Redesigning a Minibinder for a GNAT Acetyltransferase

An arginine in a surface loop marks one edge of the binding site on this GNAT-family acetyltransferase from Burkholderiales. Beside it, a stretch of β-sheet presents a mix of aliphatic, aromatic and polar side chains. All structures and binding effects described here were computed, and none was measured in an experiment.

Target sequence: MSTPATTSRHQVCSPDAHVELSLNSEGGLAGYTVFNRLVELERRADRYLRAPHSKYDPAYQRRGLATAVYRWGLDAGLCLMTGARQSPGAHALWHALARRYELGYVDLRSKTLRYLGPQVRPQVLDDLHTRMILLGQGWTMDGFCAAAGMR

Starting binder sequence: GEEEVKAAEEKIARRLLSIIDNLTEEKLEEAKKWIIDELRKFSFDDRFEIAQALTDRFFKLLIGSTDPRAQEAALKILVLLAQVMNYFGLN

Predicted starting complex, target first:
Amino acid sequence: MSTPATTSRHQVCSPDAHVELSLNSEGGLAGYTVFNRLVELERRADRYLRAPHSKYDPAYQRRGLATAVYRWGLDAGLCLMTGARQSPGAHALWHALARRYELGYVDLRSKTLRYLGPQVRPQVLDDLHTRMILLGQGWTMDGFCAAAGMR
Amino acid sequence: GEEEVKAAEEKIARRLLSIIDNLTEEKLEEAKKWIIDELRKFSFDDRFEIAQALTDRFFKLLIGSTDPRAQEAALKILVLLAQVMNYFGLN
Repeated sequence: MSTPATTSRHQVCSPDAHVELSLNSEGGLAGYTVFNRLVELERRADRYLRAPHSKYDPAYQRRGLATAVYRWGLDAGLCLMTGARQSPGAHALWHALARRYELGYVDLRSKTLRYLGPQVRPQVLDDLHTRMILLGQGWTMDGFCAAAGMR
Repeated sequence: GEEEVKAAEEKIARRLLSIIDNLTEEKLEEAKKWIIDELRKFSFDDRFEIAQALTDRFFKLLIGSTDPRAQEAALKILVLLAQVMNYFGLN
């Protein structure tokens, strides 16, 4: 028994944030993920879109824990969007998820999204308005753009 | 600069620690609004740095504690910090 087992435990801490806890075999916290509603968009997006934030104990990092929680949300039909700034670890996580889920880029200005495509130039990635999205189960990019009212 | 970023981290940490032993939803909401206001004067990158440092600090308290009440309080603060980051588009 060289690696402690982990489990996820659903917890709602606020109407605007859903929290998933990842517990080790001793019941201690290995990490957590928060799925926030997007305050930068109109409330109709709350039906399908979340902004995730994760923090994991270094002892449990790179073991797929955050990936599993994100996949749980995506497989339940949620779409995910990054913030304007992303740590190198978060960036790697999102690109790893892109192997299984559709990833795209959007420009977020004045509560409006504009689709930028499946890839963007590095200078575009540095723009604070550029966000990555991952599409959950049952979504196509055309369907997402229609739901978000993209032009 | 760097001194102002560190001072803000300490100021916010002290405020959060002052309520950690008797958290209510009202205190959490008041603290969230106050932290958002404190961070408005900083650049995007400085807000990210401050929020990450605070998250690291309270996460260490969470994983280092054996007291279930202290663990619950630290988690509520971490969720509050995630909401602050979300407010500024920093997730």

The 91-residue binder initially laid its third and fourth helices across the sheet, while one end of helix 3 and the C-terminal tail approached the loop carrying that arginine, target R85. Each mutant was made from, and compared with, the best design so far, called the incumbent. All mutations were in the binder.

1. L75H+A82F+L90F sharply decreased predicted affinity. In helix 4, binder L75 had rested on target L21 and binder A82 on target V34 and H53, while L90 in the tail only grazed target R85. The mutant gave no reliable bound structure. A polar histidine may have suited the leucine contact poorly, or a phenylalanine may have overfilled the alanine's space.

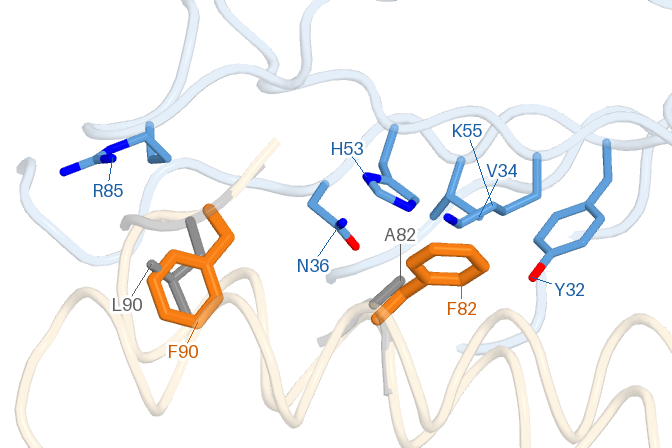
A82F and L90F near target V34, H53 and R85, with old side chains in gray, new ones in orange and target residues in blue. Each close-up shows one of several predicted models, with close polar atoms joined by dashes; the description keeps to bonds found in a majority of the models.

2. F59E was predicted to destabilize the complex severely. From helix 3, the phenylalanine had covered target G31, Y32, K55, Y56 and D57, whereas the glutamate mutant could not be placed with confidence. The likely cause was the loss of a broad nonpolar surface, compounded by a negative charge near target D57.

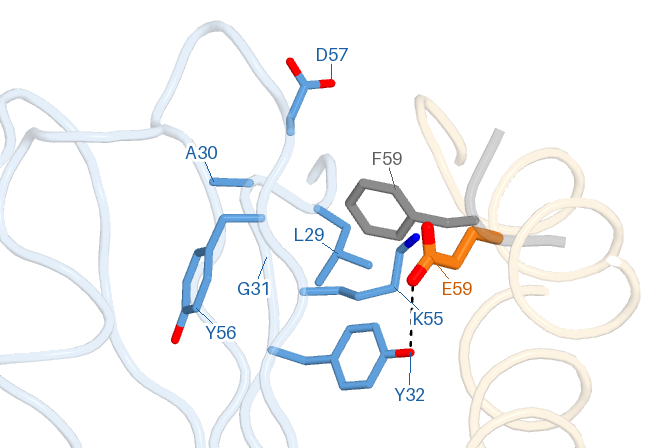
F59E beside target G31, Y32, K55, Y56 and D57.

3. L75I+N91Y was expected to be a weaker binder. Isoleucine preserved the contact with target L21. The terminal tyrosine still touched target A51, reached target G83 and formed a backbone hydrogen bond with target R85. These apparent gains left the decline unexplained.

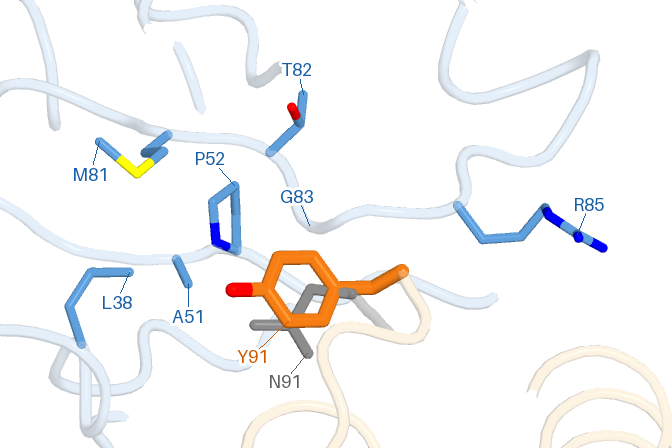
N91Y near target A51, G83 and R85.

4. A82T+N91Q increased predicted affinity and became the incumbent. Threonine kept the alanine's packing on target V34 and H53 and added a hydrogen bond to target N36. Glutamine left target A51 to lie against target H53 and T82, hydrogen bonding to the backbone of target P52 and pairing its own backbone with that of target R85. Binder N86 lost its contacts with target N36 and R37. The new hydrogen bonds probably helped, although neither mutation could be credited alone.

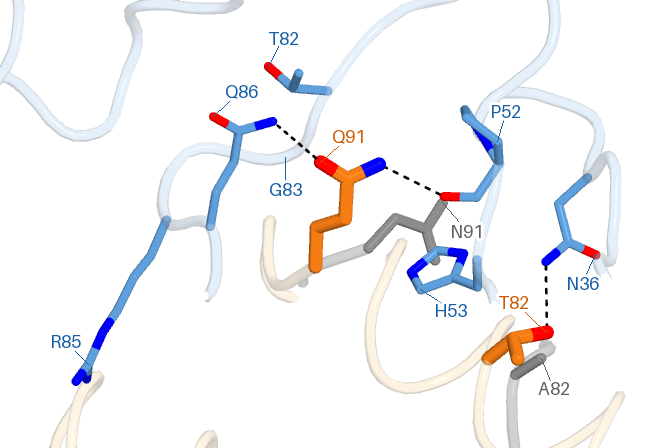
A82T and N91Q among target N36, P52, H53, T82 and R85.

5. L62P+Q91E was predicted to destabilize the complex. Proline still touched target L29, but it lacks a backbone NH and may have strained helix 3. Glutamate, whose side chain cannot donate a hydrogen bond as glutamine's can, lost the bond to target P52. It also lost the backbone pairing with target R85 and only skimmed the site.

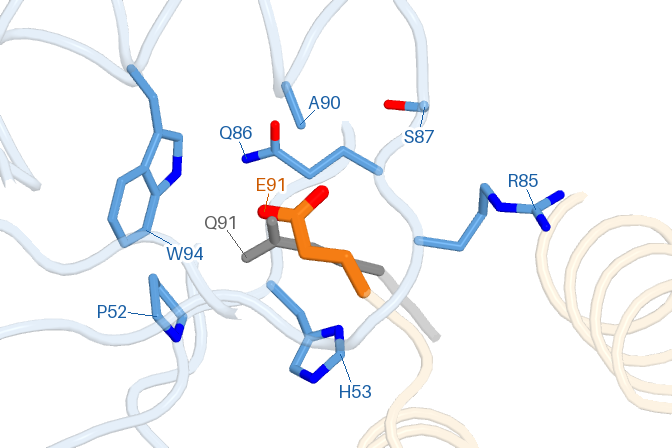
Q91E near target P52, H53, R85 and Q86.

6. With L62Y+L75Y+L90V, predicted affinity decreased. Binder Y62 largely lost hold of target L29, and binder Y75 kept target L21 but traded C13 and V19 for V12. Position 90 stayed marginal. The rigid rings probably fitted these nonpolar patches less well than the leucines had.

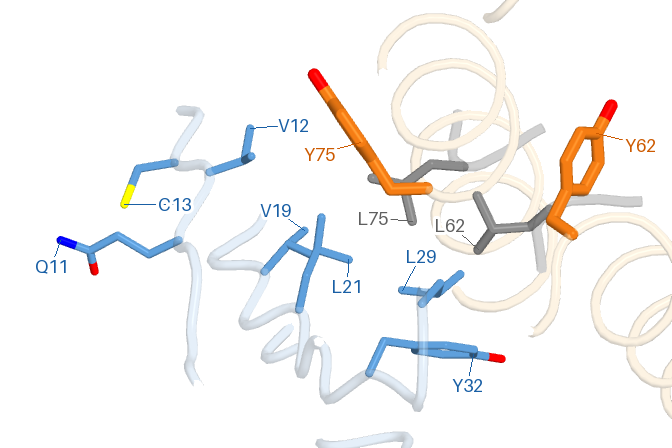
L62Y and L75Y with target V12, C13, V19, L21 and L29.

7. D56V+Q83N+G89Y was expected to be a much weaker binder, and no dependable binding mode emerged. Valine removed the charge that had paired with target K55. Tyrosine replaced a tail glycine whose backbone had bonded to target A84, perhaps restricting the turn needed there. Binder Q83 had been making only light contact, which made it a less obvious suspect.

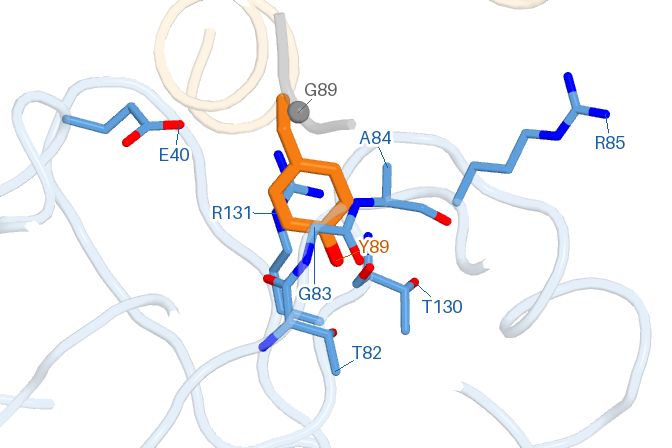
G89Y laid onto the earlier design's pose, near target G83, A84 and R85.

8. D45E left predicted affinity essentially unchanged, and the incumbent stayed. The longer acid in helix 3 preserved the salt bridge with target R85, whose flexible side chain could presumably meet either length.

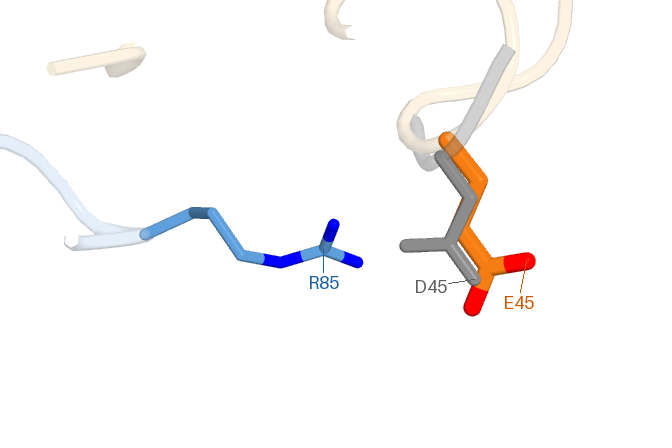
D45E beside target R85.

9. F59Y+L62I+Y87F caused a large decrease in predicted affinity. Binder Y59 hydrogen bonded to the backbone at target A30 and D57 but gave up packing on G31 and Y56. Binder I62 still met target L29, and binder F87 reached target V39. Meanwhile, binder L75 and V79 both slipped off target C13, suggesting that the new contacts came at the expense of helix 4's seating.

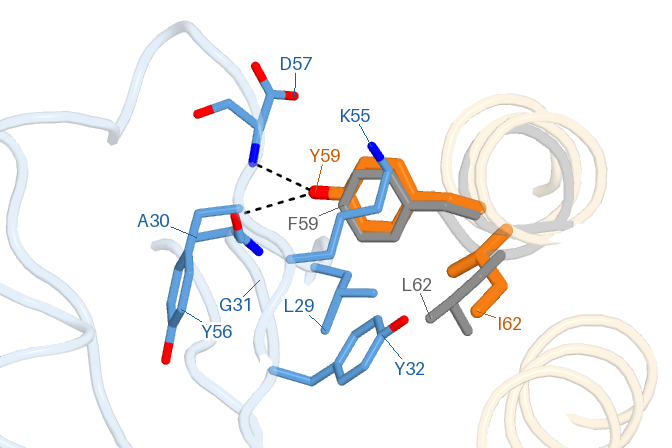
F59Y and L62I near target L29, A30, G31, Y56 and D57.

10. F44I was predicted to stabilize the complex and was carried forward. This helix 3 position lost contact with target A84 but kept R85 and L128. Binder F48 and Q91 both gained packing on target Q86, and Q91 also reached target A90. The compact isoleucine may have let its neighbors settle closer to the loop.

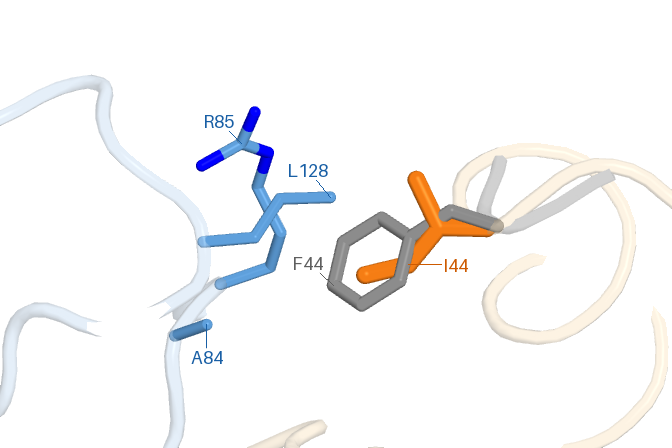
F44I with target A84, R85 and L128.

11. T24S+F48M+E49K made no appreciable difference to predicted affinity and was not kept. Positions 24 and 49 had no lasting contact with the target before or after. Binder F48 had spanned target R85, Q86 and S87, whereas methionine touched only R85, so the ring appeared dispensable.

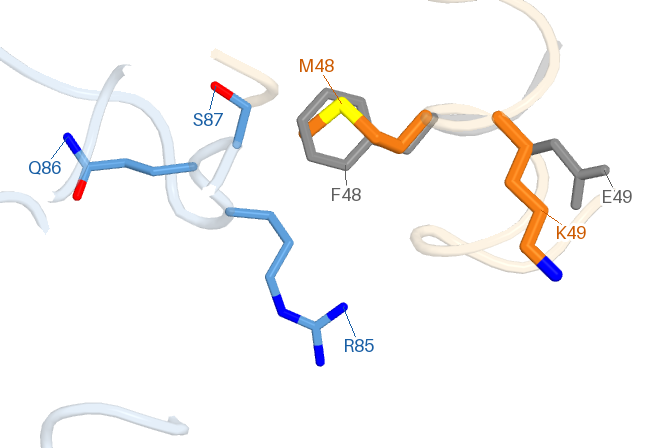
F48M and E49K near target R85, Q86 and S87.

12. D45Q+L78F was expected to be a weaker binder. The aspartate had by now only brushed target R85, and glutamine formed a hydrogen bond to it. In helix 4, phenylalanine packed on target Y32 as leucine had. However, binder L62 lost target L29 and binder Q91 lost target A90, so the larger ring may have shifted the binder's seating.

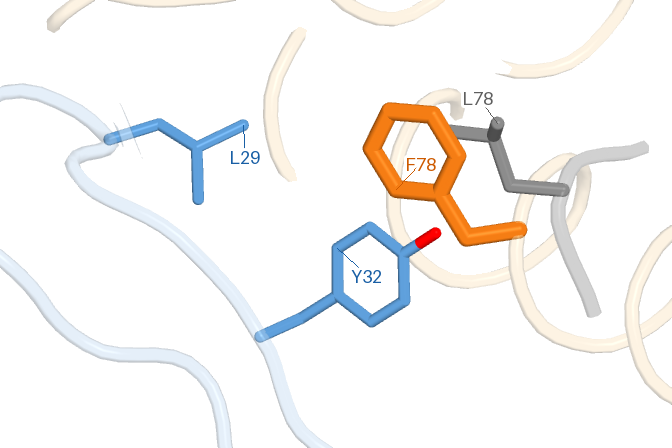
L78F beside target Y32 and L29.

13. T82S was predicted to be neutral for the complex, so threonine remained. Serine retained the hydrogen bond to target N36 and the packing on H53 while losing V34. This suggested that the hydroxyl mattered more than the methyl group.

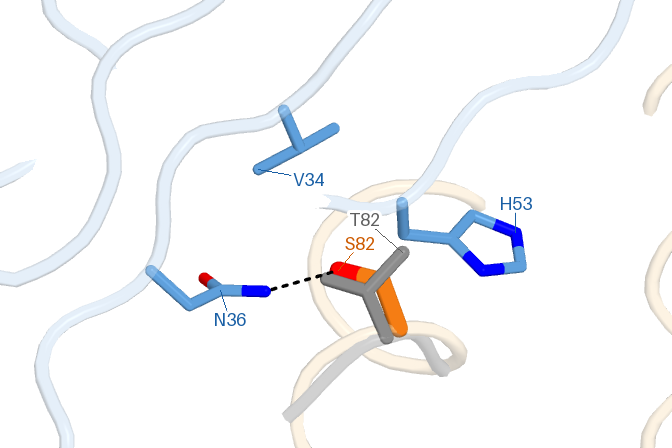
T82S with target V34, N36 and H53.

14. F48M+Q52E+N86D increased predicted affinity and replaced the incumbent. Binder M48 packed only on target S87, which position 52 continued merely to graze. In helix 4, N86 had hydrogen bonded to target H53, and aspartate now bonded to both H53 and N36. Binder T82 gained a backbone hydrogen bond to target H53, and binder Q91 bonded to target W94. A carboxylate is a good acceptor for histidine and amide donors, making N86D the likeliest contributor, although it was not tested alone.

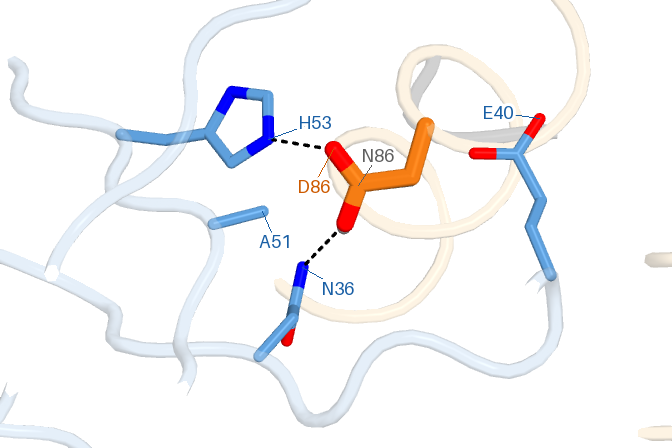
N86D near target N36 and H53.

15. I63V+L78R+D86N was predicted to destabilize the complex greatly. The shorter valine in helix 3 nearly lost target L29. Arginine stayed on target Y32 and bonded to the backbone of target S54, but brought a positive charge near target K55. Restoring asparagine removed position 86's hydrogen bonds to target N36 and H53, and the bonds newly gained by binder T82 and Q91 also disappeared. This fitted a role for the aspartate without isolating it.

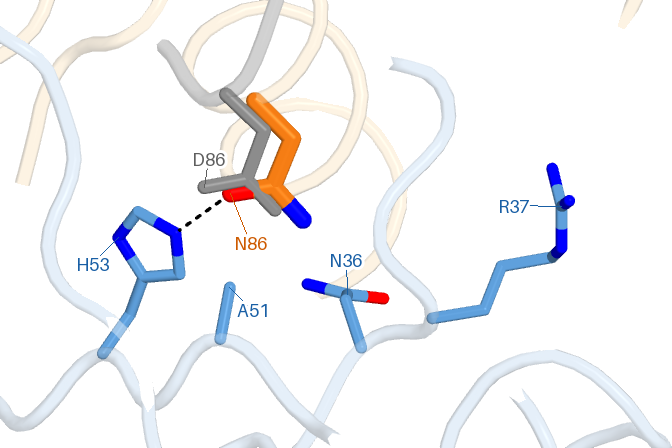
D86N near target N36 and H53.

16. Q83F was expected to bind about as well as the incumbent and was set aside. This helix 4 position exchanged a hydrogen bond to target S14 for packing on target S14, D16, A17 and N36, while binder T82 lost its backbone bond to target H53. The gains and losses apparently balanced.

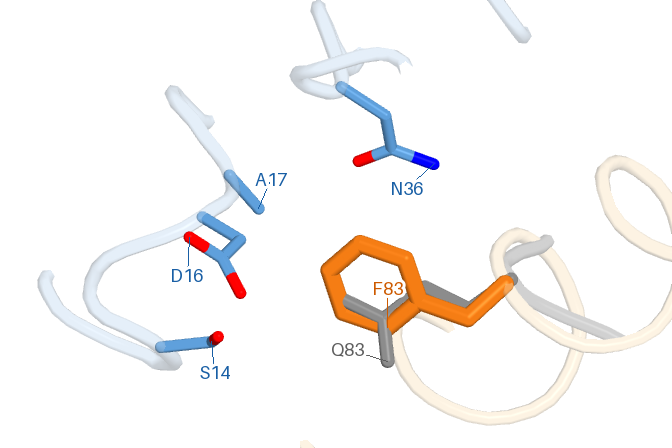
Q83F against target S14, D16, A17 and N36.

17. For I44M+D56H+L75F, predicted affinity decreased. Methionine kept target R85 and regained L128, but histidine forfeited the salt bridge to target K55. Phenylalanine held target V19, L21 and Y32 while trading Q11 and C13 for V12, resembling the earlier tyrosine at this position. The lost charge pair and the displaced packing were both plausible causes.

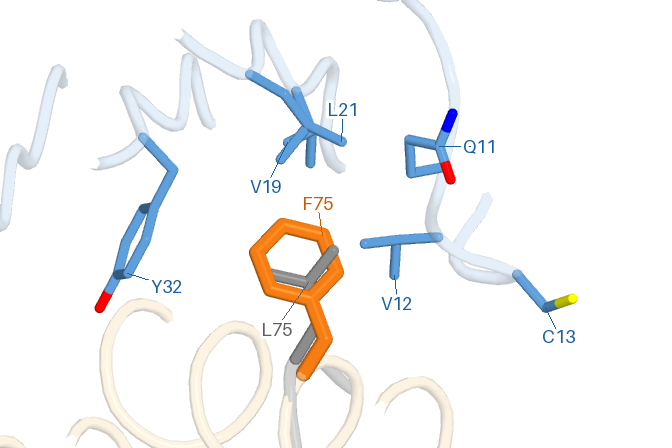
L75F among target Q11, V12, C13, V19, L21 and Y32.

18. T55A+D86H+G89H was expected to be a far weaker binder. Alanine in helix 3 still touched target K55. Binder H86 abandoned target N36 and H53 for R37 and L38. Binder H89 contacted target G83 and R131 in place of the glycine's backbone pairing with A84 and R85, and binder Q91 lost its bonds to target Q86 and S87. The two histidines probably disrupted the polar network around the tail.

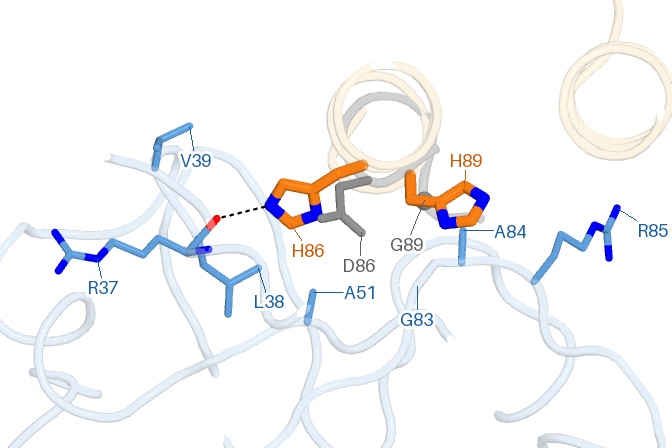
D86H and G89H near target R37, L38, G83, A84 and R85.

The best design overall was mutant 14, carrying F44I+F48M+Q52E+A82T+N86D+N91Q. Its interface was modelled with confidence, and it was expected to be a much stronger binder than the starting design.

Final binder sequence: GEEEVKAAEEKIARRLLSIIDNLTEEKLEEAKKWIIDELRKFSIDDRMEIAEALTDRFFKLLIGSTDPRAQEAALKILVLLTQVMDYFGLQ

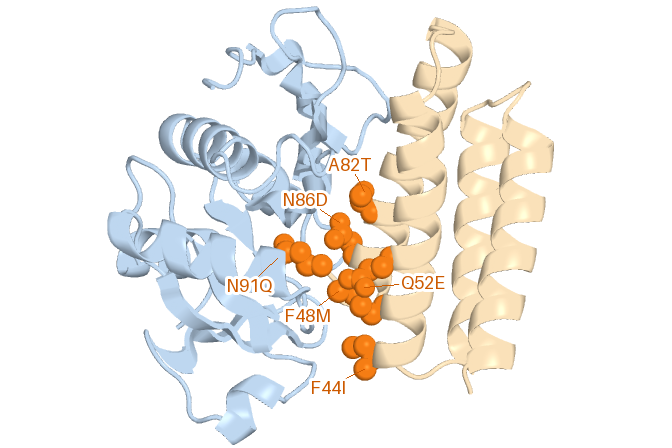
The final complex, with the target in pale blue, the binder in pale orange and side chains that differ from the start as orange spheres.

Against this target, the predictions favored nonpolar packing on and beside the sheet: binder F59 over target G31, Y32 and Y56, binder L62 and I63 on target L29, and binder L75, L78 and V79 across target C13, V19, L21 and Y32. They also favored polar partners, with binder D56 facing target K55, and a small hydroxyl at 82 and aspartate at 86 engaging target N36 and H53. At the R85 loop, the preferred binder had isoleucine at 44, glycine at 89 and glutamine at 91, with the tail bonded backbone to backbone. Binder positions 45, 48 and 83 tolerated some variation.

The clearest change to avoid was an acid at binder position 59. Evidence from combined mutations also weighed against rings at 62, 75 and 78, loss of the acids at 56 and 86, and bulk at 89. New contacts often failed to raise predicted affinity when they displaced existing ones.